# Reading a minibinder interface, mutant by mutant

The binder covers a mostly helical surface of a DUF2384 domain-containing protein from Lysobacter, where a hydrophobic patch lies among charged side chains and beside a loop. It has 77 residues in three helices, and starts out making contact through the first two.

Target sequence: MGDRSEMHVLDGRASAHELTHSTLRASRTLDLDGQLLQFILATDAGVVDQLLGHRSMLDPESMQGLRALRLVRLHRALGDVFGSAERVQRFLDTALPELGDTPRRLLGTPDGLERVLAVVERDVRDSLDPRFHGALHPPSSAD

Starting binder sequence: SEEEEREERVEKLVEAGVEEARMLMREVGGESEEERERVLREFKRAFRLLLRVFGVESDEEEFEELVRLAVRIARAR

The two are predicted to dock like this:
Amino acid sequence: MGDRSEMHVLDGRASAHELTHSTLRASRTLDLDGQLLQFILATDAGVVDQLLGHRSMLDPESMQGLRALRLVRLHRALGDVFGSAERVQRFLDTALPELGDTPRRLLGTPDGLERVLAVVERDVRDSLDPRFHGALHPPSSAD
Amino acid sequence: SEEEEREERVEKLVEAGVEEARMLMREVGGESEEERERVLREFKRAFRLLLRVFGVESDEEEFEELVRLAVRIARAR
């Protein structure tokens, strides 16, 4: 159910409905409050209230939509690493010396979402090292 | 000093690892060989991310030692 809409979002094929659904699901799983959503989406309380109340949708081509995509990517990456909402939320509330704060607080800063996402997505990629599994999946030479 | 700072990061990393292991053990809920292997596998996946975000560079020998330590402490209830 959620993986169909999320797959479309991650593939860049999401409708406004699919993006909105995936974003609200990510918000619930990560336990984000409305103020933090305002910062993450770079928008105001009125827009967030309408989204939470199912009275509007995110436009995938808007700045809010592009930011929402990053949140959905973070949700997927954390789920891949931790596997449950409780463990994801614990990670978000752990002070990280390399980042200088908890991930939850960083999400409320201008570059924080991208910083947290980069750290987590790089780890997911490294954890699936093809040499360890014997499979040959070379990294893209365009990296 | 750099070594004192690293030791502090390792200590905090292990504390985070203990909590992660305890949550995994609670979620899996049993002590069968299959369940123990699942806990260890999922713990190592999460612990590699934790190791990086705590700024602890380690070789595989140290990684395995830290894993054993965190899991042992988590089980010591």

Every structure and outcome here comes from computer prediction, with nothing measured in an assay. Each mutant is built from, and compared with, the current lead, the best design so far. Residues named below belong to the binder if numbered up to 77, and otherwise to the target.

## Mutant 1

Problem: Arg48, on binder helix 2, only grazes target Asp123. Is Arg48→Tyr predicted to bind more strongly than the starting design?

Solution: Yes, stronger, and it becomes the current lead. Tyr48 packs against Asp126, Ser127, Phe132 and Leu136. Its ring probably adds enough buried surface to outweigh losses elsewhere, including binder Glu27's salt bridge to Arg87.

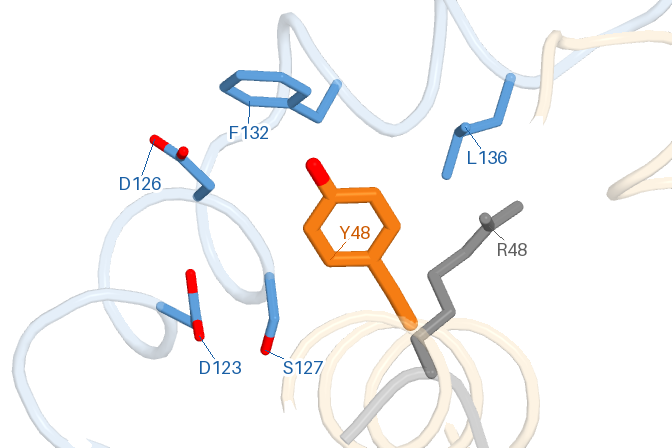
Arg48→Tyr, with the old side chain gray, the new one orange, and target Asp123, Asp126, Ser127, Phe132 and Leu136 blue. Dashes in these pictures mark polar contacts in a single prediction; the discussion ignores those that don't recur across predictions.

## Mutant 2

Problem: Glu60, on helix 3, brushes target Ala135, Leu136 and His137. What verdict would you give Glu60→Pro?

Solution: Unfavourable; predicted binding goes down. Pro60 rests against Gly134, but proline lacks a backbone NH and may disturb the helix.

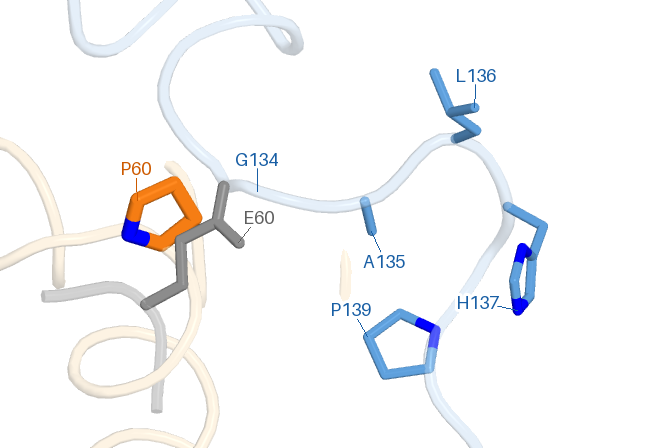
Glu60→Pro beside target Gly134, Ala135, Leu136, His137 and Pro139.

## Mutant 3

Problem: Lys44, on helix 2, has no lasting contact with the target. Should Lys44→Leu be avoided?

Solution: Yes, predicted binding drops sharply, and the binder can no longer be placed with confidence. The contacts do not explain why.

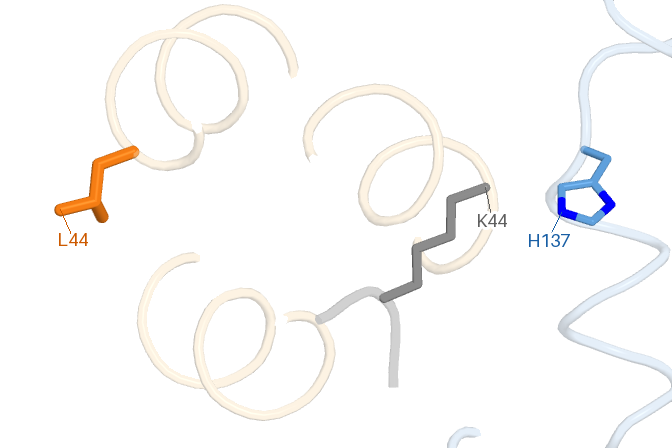
Lys44→Leu laid onto the earlier pose, with target His137.

## Mutant 4

Problem: Neither Lys44 nor helix 3's Phe63 touches the target consistently. Claim: Lys44→Arg/Phe63→Met binds better than the current lead. Agree or disagree?

Solution: Disagree; it is predicted to bind far worse, with no reliable pose. Arginine keeps the charge at 44, and losing the ring at 63 might unsettle the binder's own packing, but neither mutation is tested alone.

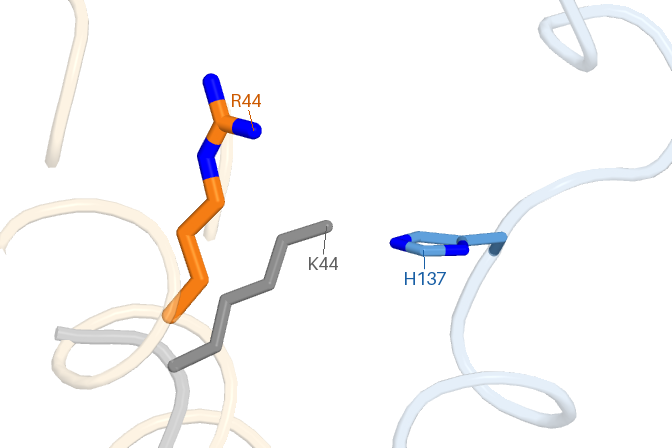
Lys44→Arg laid onto the earlier pose, with target His137.

## Mutant 5

Problem: On helix 2, Arg45 lies against target Val81 and Leu128, and Phe54 against Thr94, Leu96 and Pro97. Glu60 makes only glancing contact and Phe63 nothing steady. Would Arg45→Thr/Phe54→Thr/Glu60→Tyr/Phe63→Tyr tighten or loosen the grip?

Solution: Loosen it greatly, by prediction, leaving the pose uncertain. Threonine is short and a poor helix former, so it may be unable to replace either large contact residue.

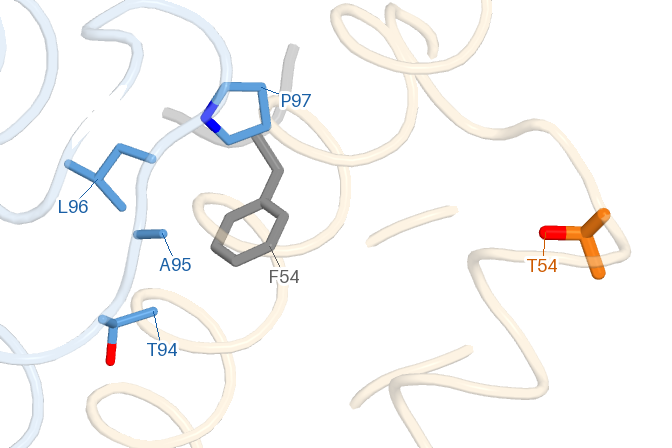
Phe54→Thr laid onto the earlier pose, with target Thr94, Ala95, Leu96 and Pro97.

## Mutant 6

Problem: On helix 1, Leu24 packs against target Arg87, and Arg26 forms a salt bridge with Glu86. Is Leu24→Phe/Arg26→Gln a stronger binder than the current lead?

Solution: No, it is predicted to be much weaker, and no trustworthy pose emerges. Glutamine cannot keep the charge pair, and phenylalanine may crowd Arg87; either could be responsible.

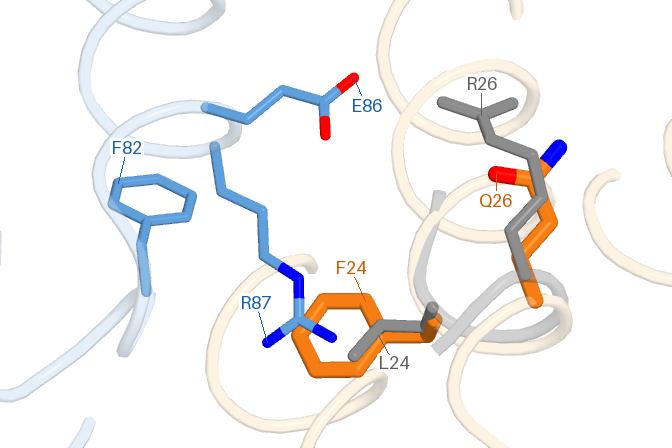
Leu24→Phe/Arg26→Gln with target Phe82, Glu86 and Arg87.

## Mutant 7

Problem: Helix 1's Met23 contacts target Glu86, Arg87 and Arg90, and helix 2's Val53 contacts Leu96 and Val119. Tyr48 covers the patch around Phe132, while Glu60 skims the target. What is your verdict on Met23→Arg/Tyr48→Arg/Val53→Ala/Glu60→Pro?

Solution: Very unfavourable; predicted binding falls and the placement is unreliable. Arg23 would bring positive charge near target arginines, Ala53 offers less hydrophobic surface, and Pro60 has already fared worse alone.

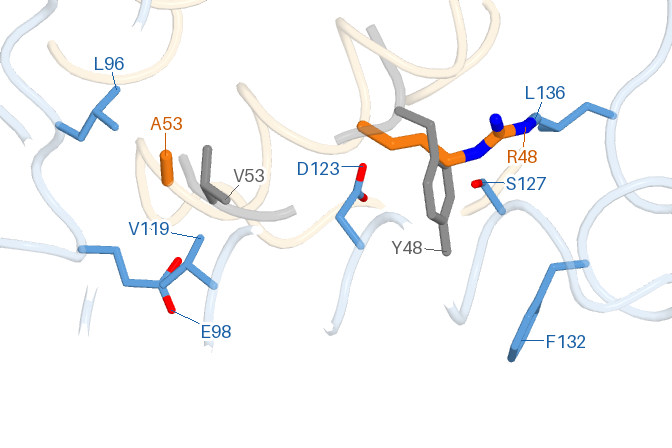
Tyr48→Arg/Val53→Ala with target Leu96, Val119, Asp123, Phe132 and Leu136.

## Mutant 8

Problem: Met23 lies across target Glu86, Arg87 and Arg90, and Leu24 against Arg87. Should Met23→Leu/Leu24→Ile be avoided?

Solution: No, it boosts predicted binding, and both mutations pass into the new lead. Each keeps its partners, while binder Glu27 packs against Arg87 and regains its salt bridge. The reshaped aliphatic pair may seat that arginine better, though the two effects cannot be separated.

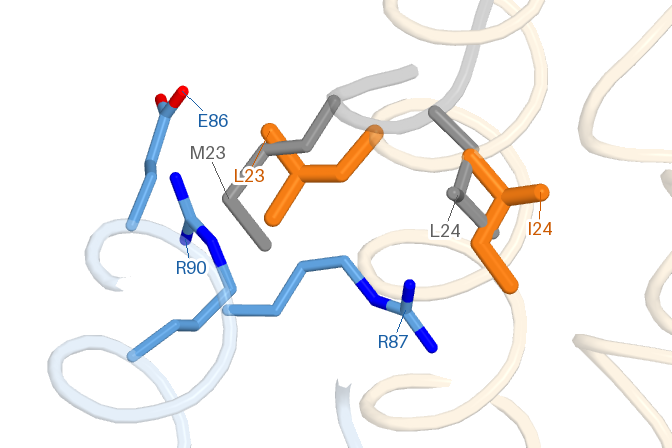
Met23→Leu/Leu24→Ile with target Glu86, Arg87 and Arg90.

## Mutant 9

Problem: On helix 1, Glu20 and Glu27 both form salt bridges with target Arg87; Glu20 also touches Phe82, and Glu27 hydrogen-bonds to Ser84. On helix 2, Tyr48 meets Asp126, Ser127 and Phe132, and Leu50 meets Phe91. Claim: Glu20→Tyr/Glu27→Gln/Tyr48→Phe/Leu50→Trp improves on the current lead. Agree or disagree?

Solution: Disagree; it is predicted to bind worse, in a different pose. Tyr20 now meets His133, Ala135 and Pro139, Gln27 meets Phe132, and Phe48 grazes Thr94. Trp50 lies along His137 to Pro139 and hydrogen-bonds to Ala135's backbone. Removing both acids while adding bulk may dislodge the binder from its site.

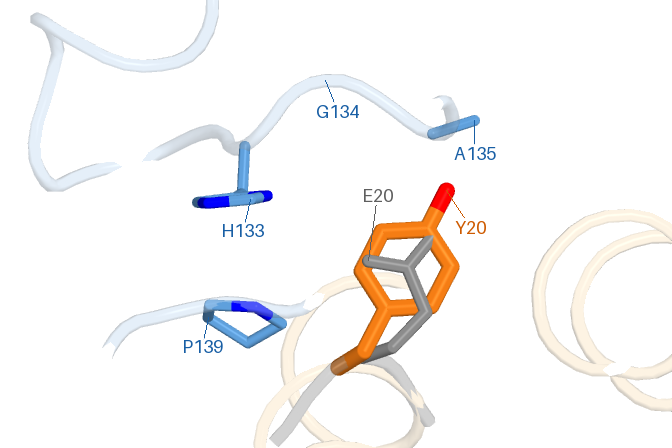
Glu20→Tyr, with the old binder laid onto the new pose, beside target His133, Gly134, Ala135 and Pro139.

## Mutant 10

Problem: Leu23 and Glu27 flank target Arg87, and Phe54 covers Thr94, Leu96 and Pro97. Helix 2's Leu49 packs against Val81, Phe82 and Asp123. Would Leu23→Met/Glu27→Ala/Leu49→Phe/Phe54→Ser tighten or loosen the grip?

Solution: Loosen it considerably, the prediction says. Met23 keeps the same partners, and Phe49 reaches further, to Leu78, Phe91, Val120 and Val124. However, Ala27 loses touch with the target, Ser54 only brushes the loop, and binder Val53 leaves Leu96. These losses at the edges probably outweigh any gain at the centre.

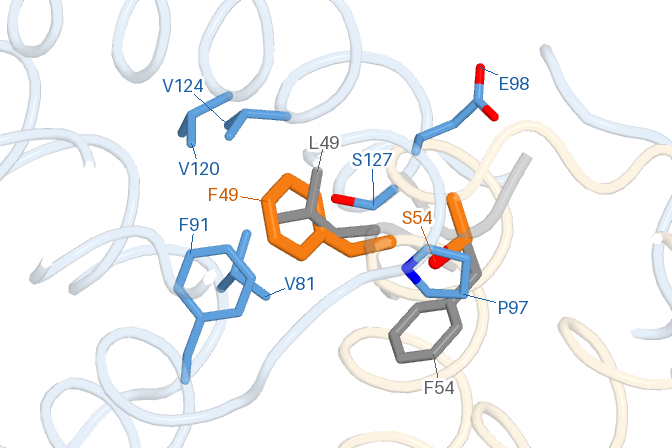
Leu49→Phe/Phe54→Ser with target Val81, Phe91, Pro97, Val120 and Val124.

## Mutant 11

Problem: On helix 2, Ala46 touches target Phe82 and Leu50 touches Phe91. Is Ala46→Ile/Leu50→Tyr a stronger binder than the current lead?

Solution: No, far weaker by prediction, with no dependable pose. Larger side chains could suit these aromatic partners, but this lead apparently does not accommodate the pair. The contacts give no reason.

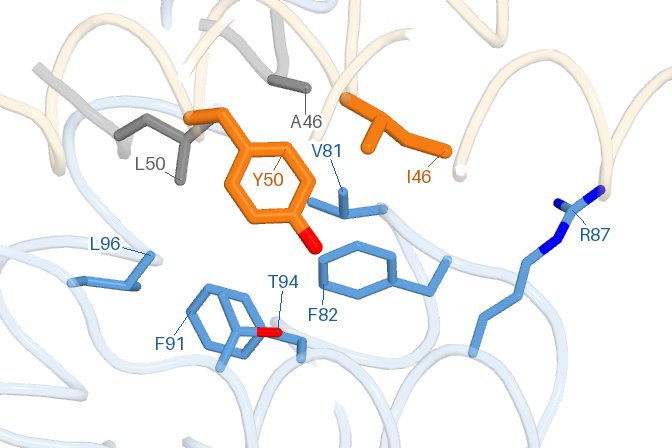
Ala46→Ile/Leu50→Tyr with target Val81, Phe82, Arg87, Phe91 and Leu96.

## Mutant 12

Problem: Ile24 rests on target Arg87. Arg41 on helix 2, and Glu60 and Glu64 on helix 3, make no persistent contact. What verdict does Ile24→Val/Arg41→Glu/Glu60→Lys/Glu64→Leu earn?

Solution: Strongly unfavourable; predicted binding goes down and the pose is in doubt. Valine may cover Arg87 less well, and the charge changes could upset the binder's own helices.

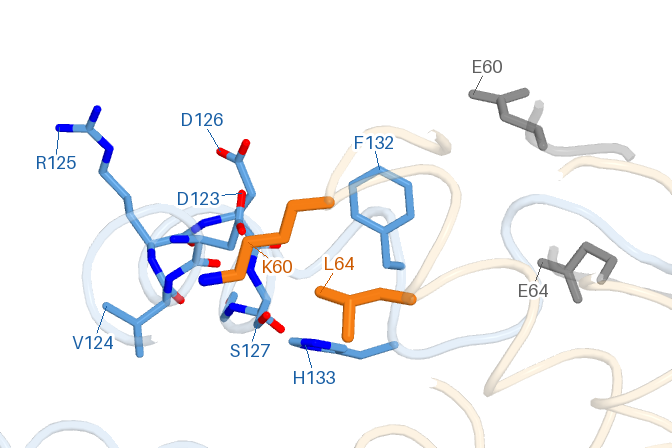
Glu60→Lys/Glu64→Leu laid onto the earlier pose, with target Asp123 to Leu128, Phe132 and His133.

## Mutant 13

Problem: Glu27 bonds to target Ser84 and Arg87, Lys44 now touches His133, and Phe54 covers the Thr94–Pro97 loop. Helix 3's Arg68 has no steady partner on the target. Should Glu27→Asp/Lys44→Ile/Phe54→Ala/Arg68→Met be avoided?

Solution: Yes, predicted binding drops steeply, without a convincing pose. Aspartate keeps the charge but may fall short of its partners, alanine gives up the ring against the loop, and isoleucine resembles the leucine that fared badly at 44.

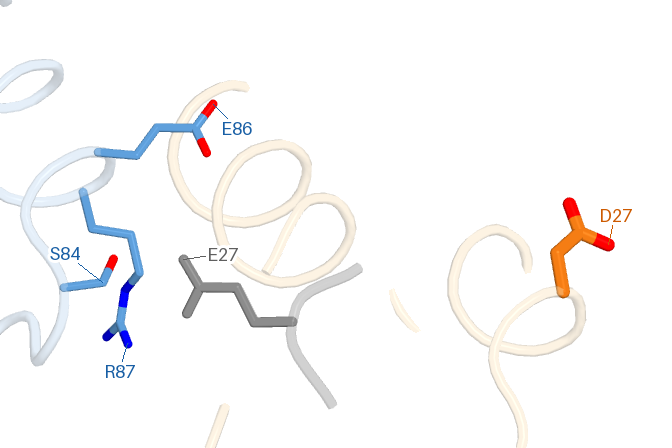
Glu27→Asp laid onto the earlier pose, with target Ser84, Glu86 and Arg87.

## Mutant 14

Problem: Arg22, on helix 1, makes no regular contact with the target. Claim: Arg22→Leu binds better than the current lead. Agree or disagree?

Solution: Disagree; predicted binding is about equal, so the lead stands. Leu22 also stays clear of the target, and both residues suit a helix, which probably explains the indifference.

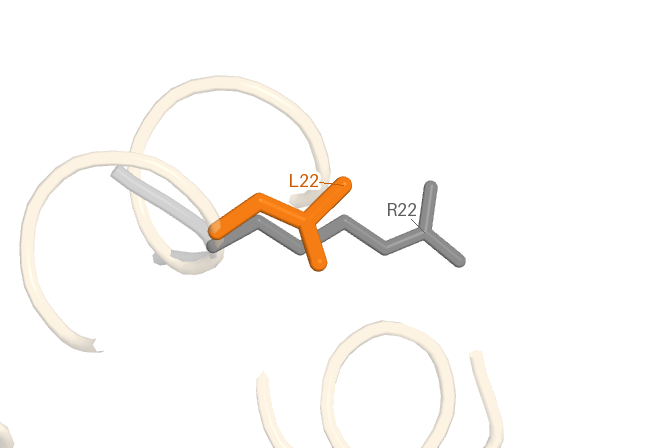
Arg22→Leu, with no target residue close enough to draw.

## Mutant 15

Problem: Leu23 packs against target Glu86, Arg87 and Arg90. Helix 2's Glu42 forms a salt bridge with Arg87, Lys44 touches His133, and Glu64 has no stable contact. Would Leu23→Phe/Glu42→Ala/Lys44→Thr/Glu64→His tighten or loosen the grip?

Solution: It is predicted to loosen it a great deal, and the binder finds no assured position. Arg87 loses an acidic partner and gains a bulky neighbour, though replacing Lys44 could matter as much.

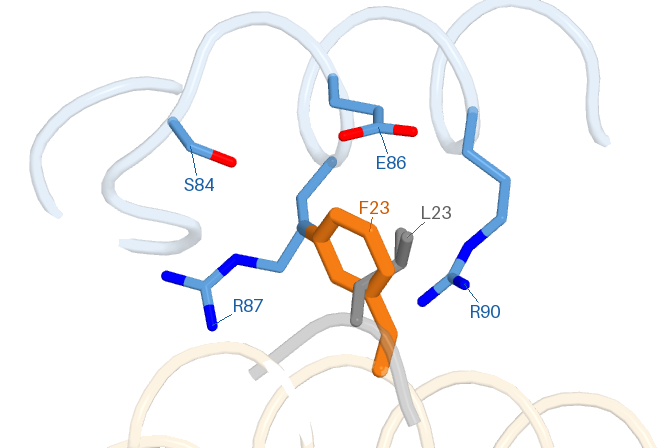
Leu23→Phe with target Ser84, Glu86, Arg87 and Arg90.

## Mutant 16

Problem: Ile24 contacts target Arg87, Tyr48 the Phe132 patch, Leu49 the Val81–Phe82 pair, and Phe54 the loop around Pro97. Is Ile24→Leu/Tyr48→Arg/Leu49→Ile/Phe54→Tyr a stronger binder than the current lead?

Solution: No, it is predicted to be much weaker, with an unreliable pose. Leu24 and Arg48 restore starting residues that allowed a pose, so suspicion falls on isoleucine's branching at 49 or the added hydroxyl at 54. Neither is isolated.

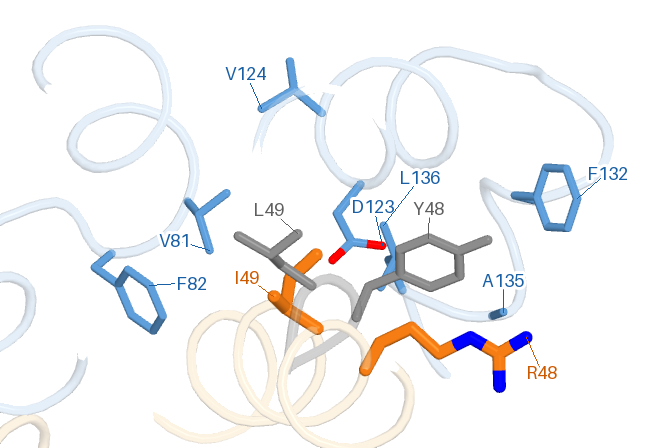
Leu49→Ile/Tyr48→Arg with target Val81, Phe82, Asp123, Val124 and Phe132.

## Mutant 17

Problem: Glu20 touches target Phe82 and forms a salt bridge with Arg87. Ala46 meets Phe82, Tyr48 the Phe132 patch, and Leu50 Phe91. What verdict would you give Glu20→Gln/Ala46→Ile/Tyr48→Arg/Leu50→Tyr?

Solution: Favourable; predicted binding goes up, and the whole set enters the new lead. Gln20 keeps its packing and trades the salt bridge for a hydrogen bond to Arg87's backbone. Ile46 spans Val81 and Phe82, Tyr50 spans Phe82 and Phe91, and binder Leu49 regains Phe91. Arg48 again only grazes Asp123.

Fuller coverage of the hydrophobic patch is a plausible cause. Yet Ile46 and Tyr50 fare badly in mutant 11, so Gln20, Arg48 or both must change the context. Perhaps neutral glutamine tolerates the bulkier neighbours better, or releasing the Phe132 patch lets helix 2 settle.

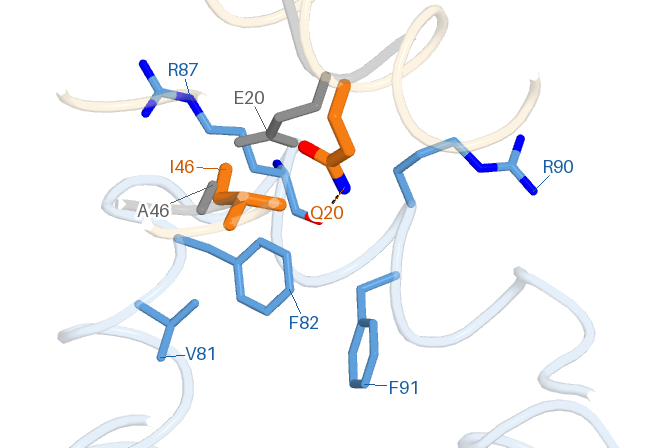
Glu20→Gln/Ala46→Ile with target Val81, Phe82, Arg87, Arg90 and Phe91.

## Mutant 18

Problem: Ile24 touches target Arg87, Leu49 nestles among Phe82, Phe91, Val119 and Val120, and Tyr50 meets both phenylalanines. Helix 2's Arg52 lies against Arg122 and forms a salt bridge with Asp123. Should Ile24→Tyr/Leu49→His/Tyr50→Phe/Arg52→Gln be avoided?

Solution: Yes, predicted binding plunges, and no pose is credible. Likely causes include polar histidine in a hydrophobic hollow, the lost charge pair with Asp123, and a large ring at 24.

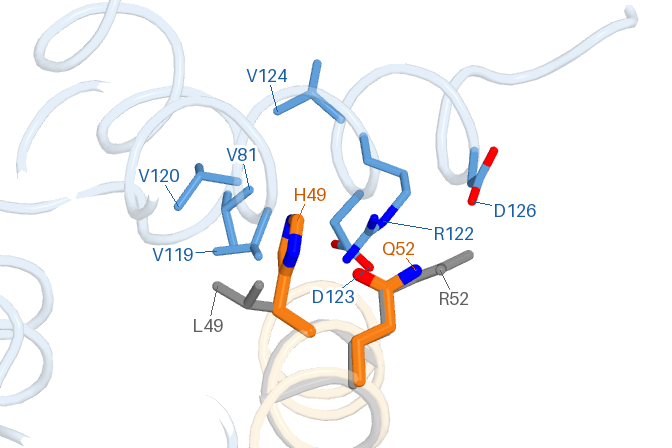
Leu49→His/Arg52→Gln laid onto the earlier pose, with target Val81, Val119, Val120, Arg122 and Asp123.

## What this target wants

The best design is mutant 17, with a confidently modelled interface and far better predicted binding than the start. It carries Glu20→Gln/Met23→Leu/Leu24→Ile/Ala46→Ile/Leu50→Tyr, with position 48 back to arginine.

Final binder sequence: SEEEEREERVEKLVEAGVEQARLIMREVGGESEEERERVLREFKRIFRLYLRVFGVESDEEEFEELVRLAVRIARAR

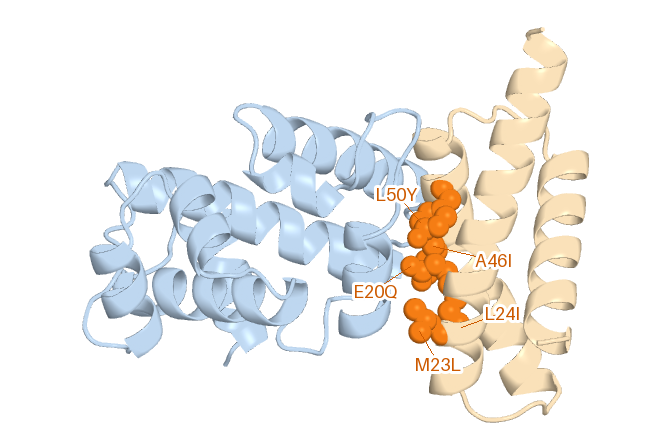
The final complex, with the target pale blue, the binder pale orange, and side chains that differ from the start as orange spheres.

The predictions favour a hydrophobic face on binder helix 2. Ile46, Leu49 and Tyr50 cover target Val81, Phe82 and Phe91, while Val53 and Phe54 rest on the loop at Leu96. Ile46 and Tyr50 are favoured only in the company of Gln20 and Arg48; tyrosine at 48 helps in the starting context.

Around target Arg87, they favour neutral Gln20, aliphatic Leu23 and Ile24, and acidic Glu27 and Glu42. Binder Arg26 and Arg52 supply positive partners for target Glu86 and Asp123, and Arg45 hydrogen-bonds to the backbone of Asp80 and Val81.

They disfavour leucine at binder position 44 and proline at 60. With less certainty, because these changes come only in combinations, they also argue against rings at 23 or 24, and against replacing Glu27, Lys44, Leu49 or Phe54.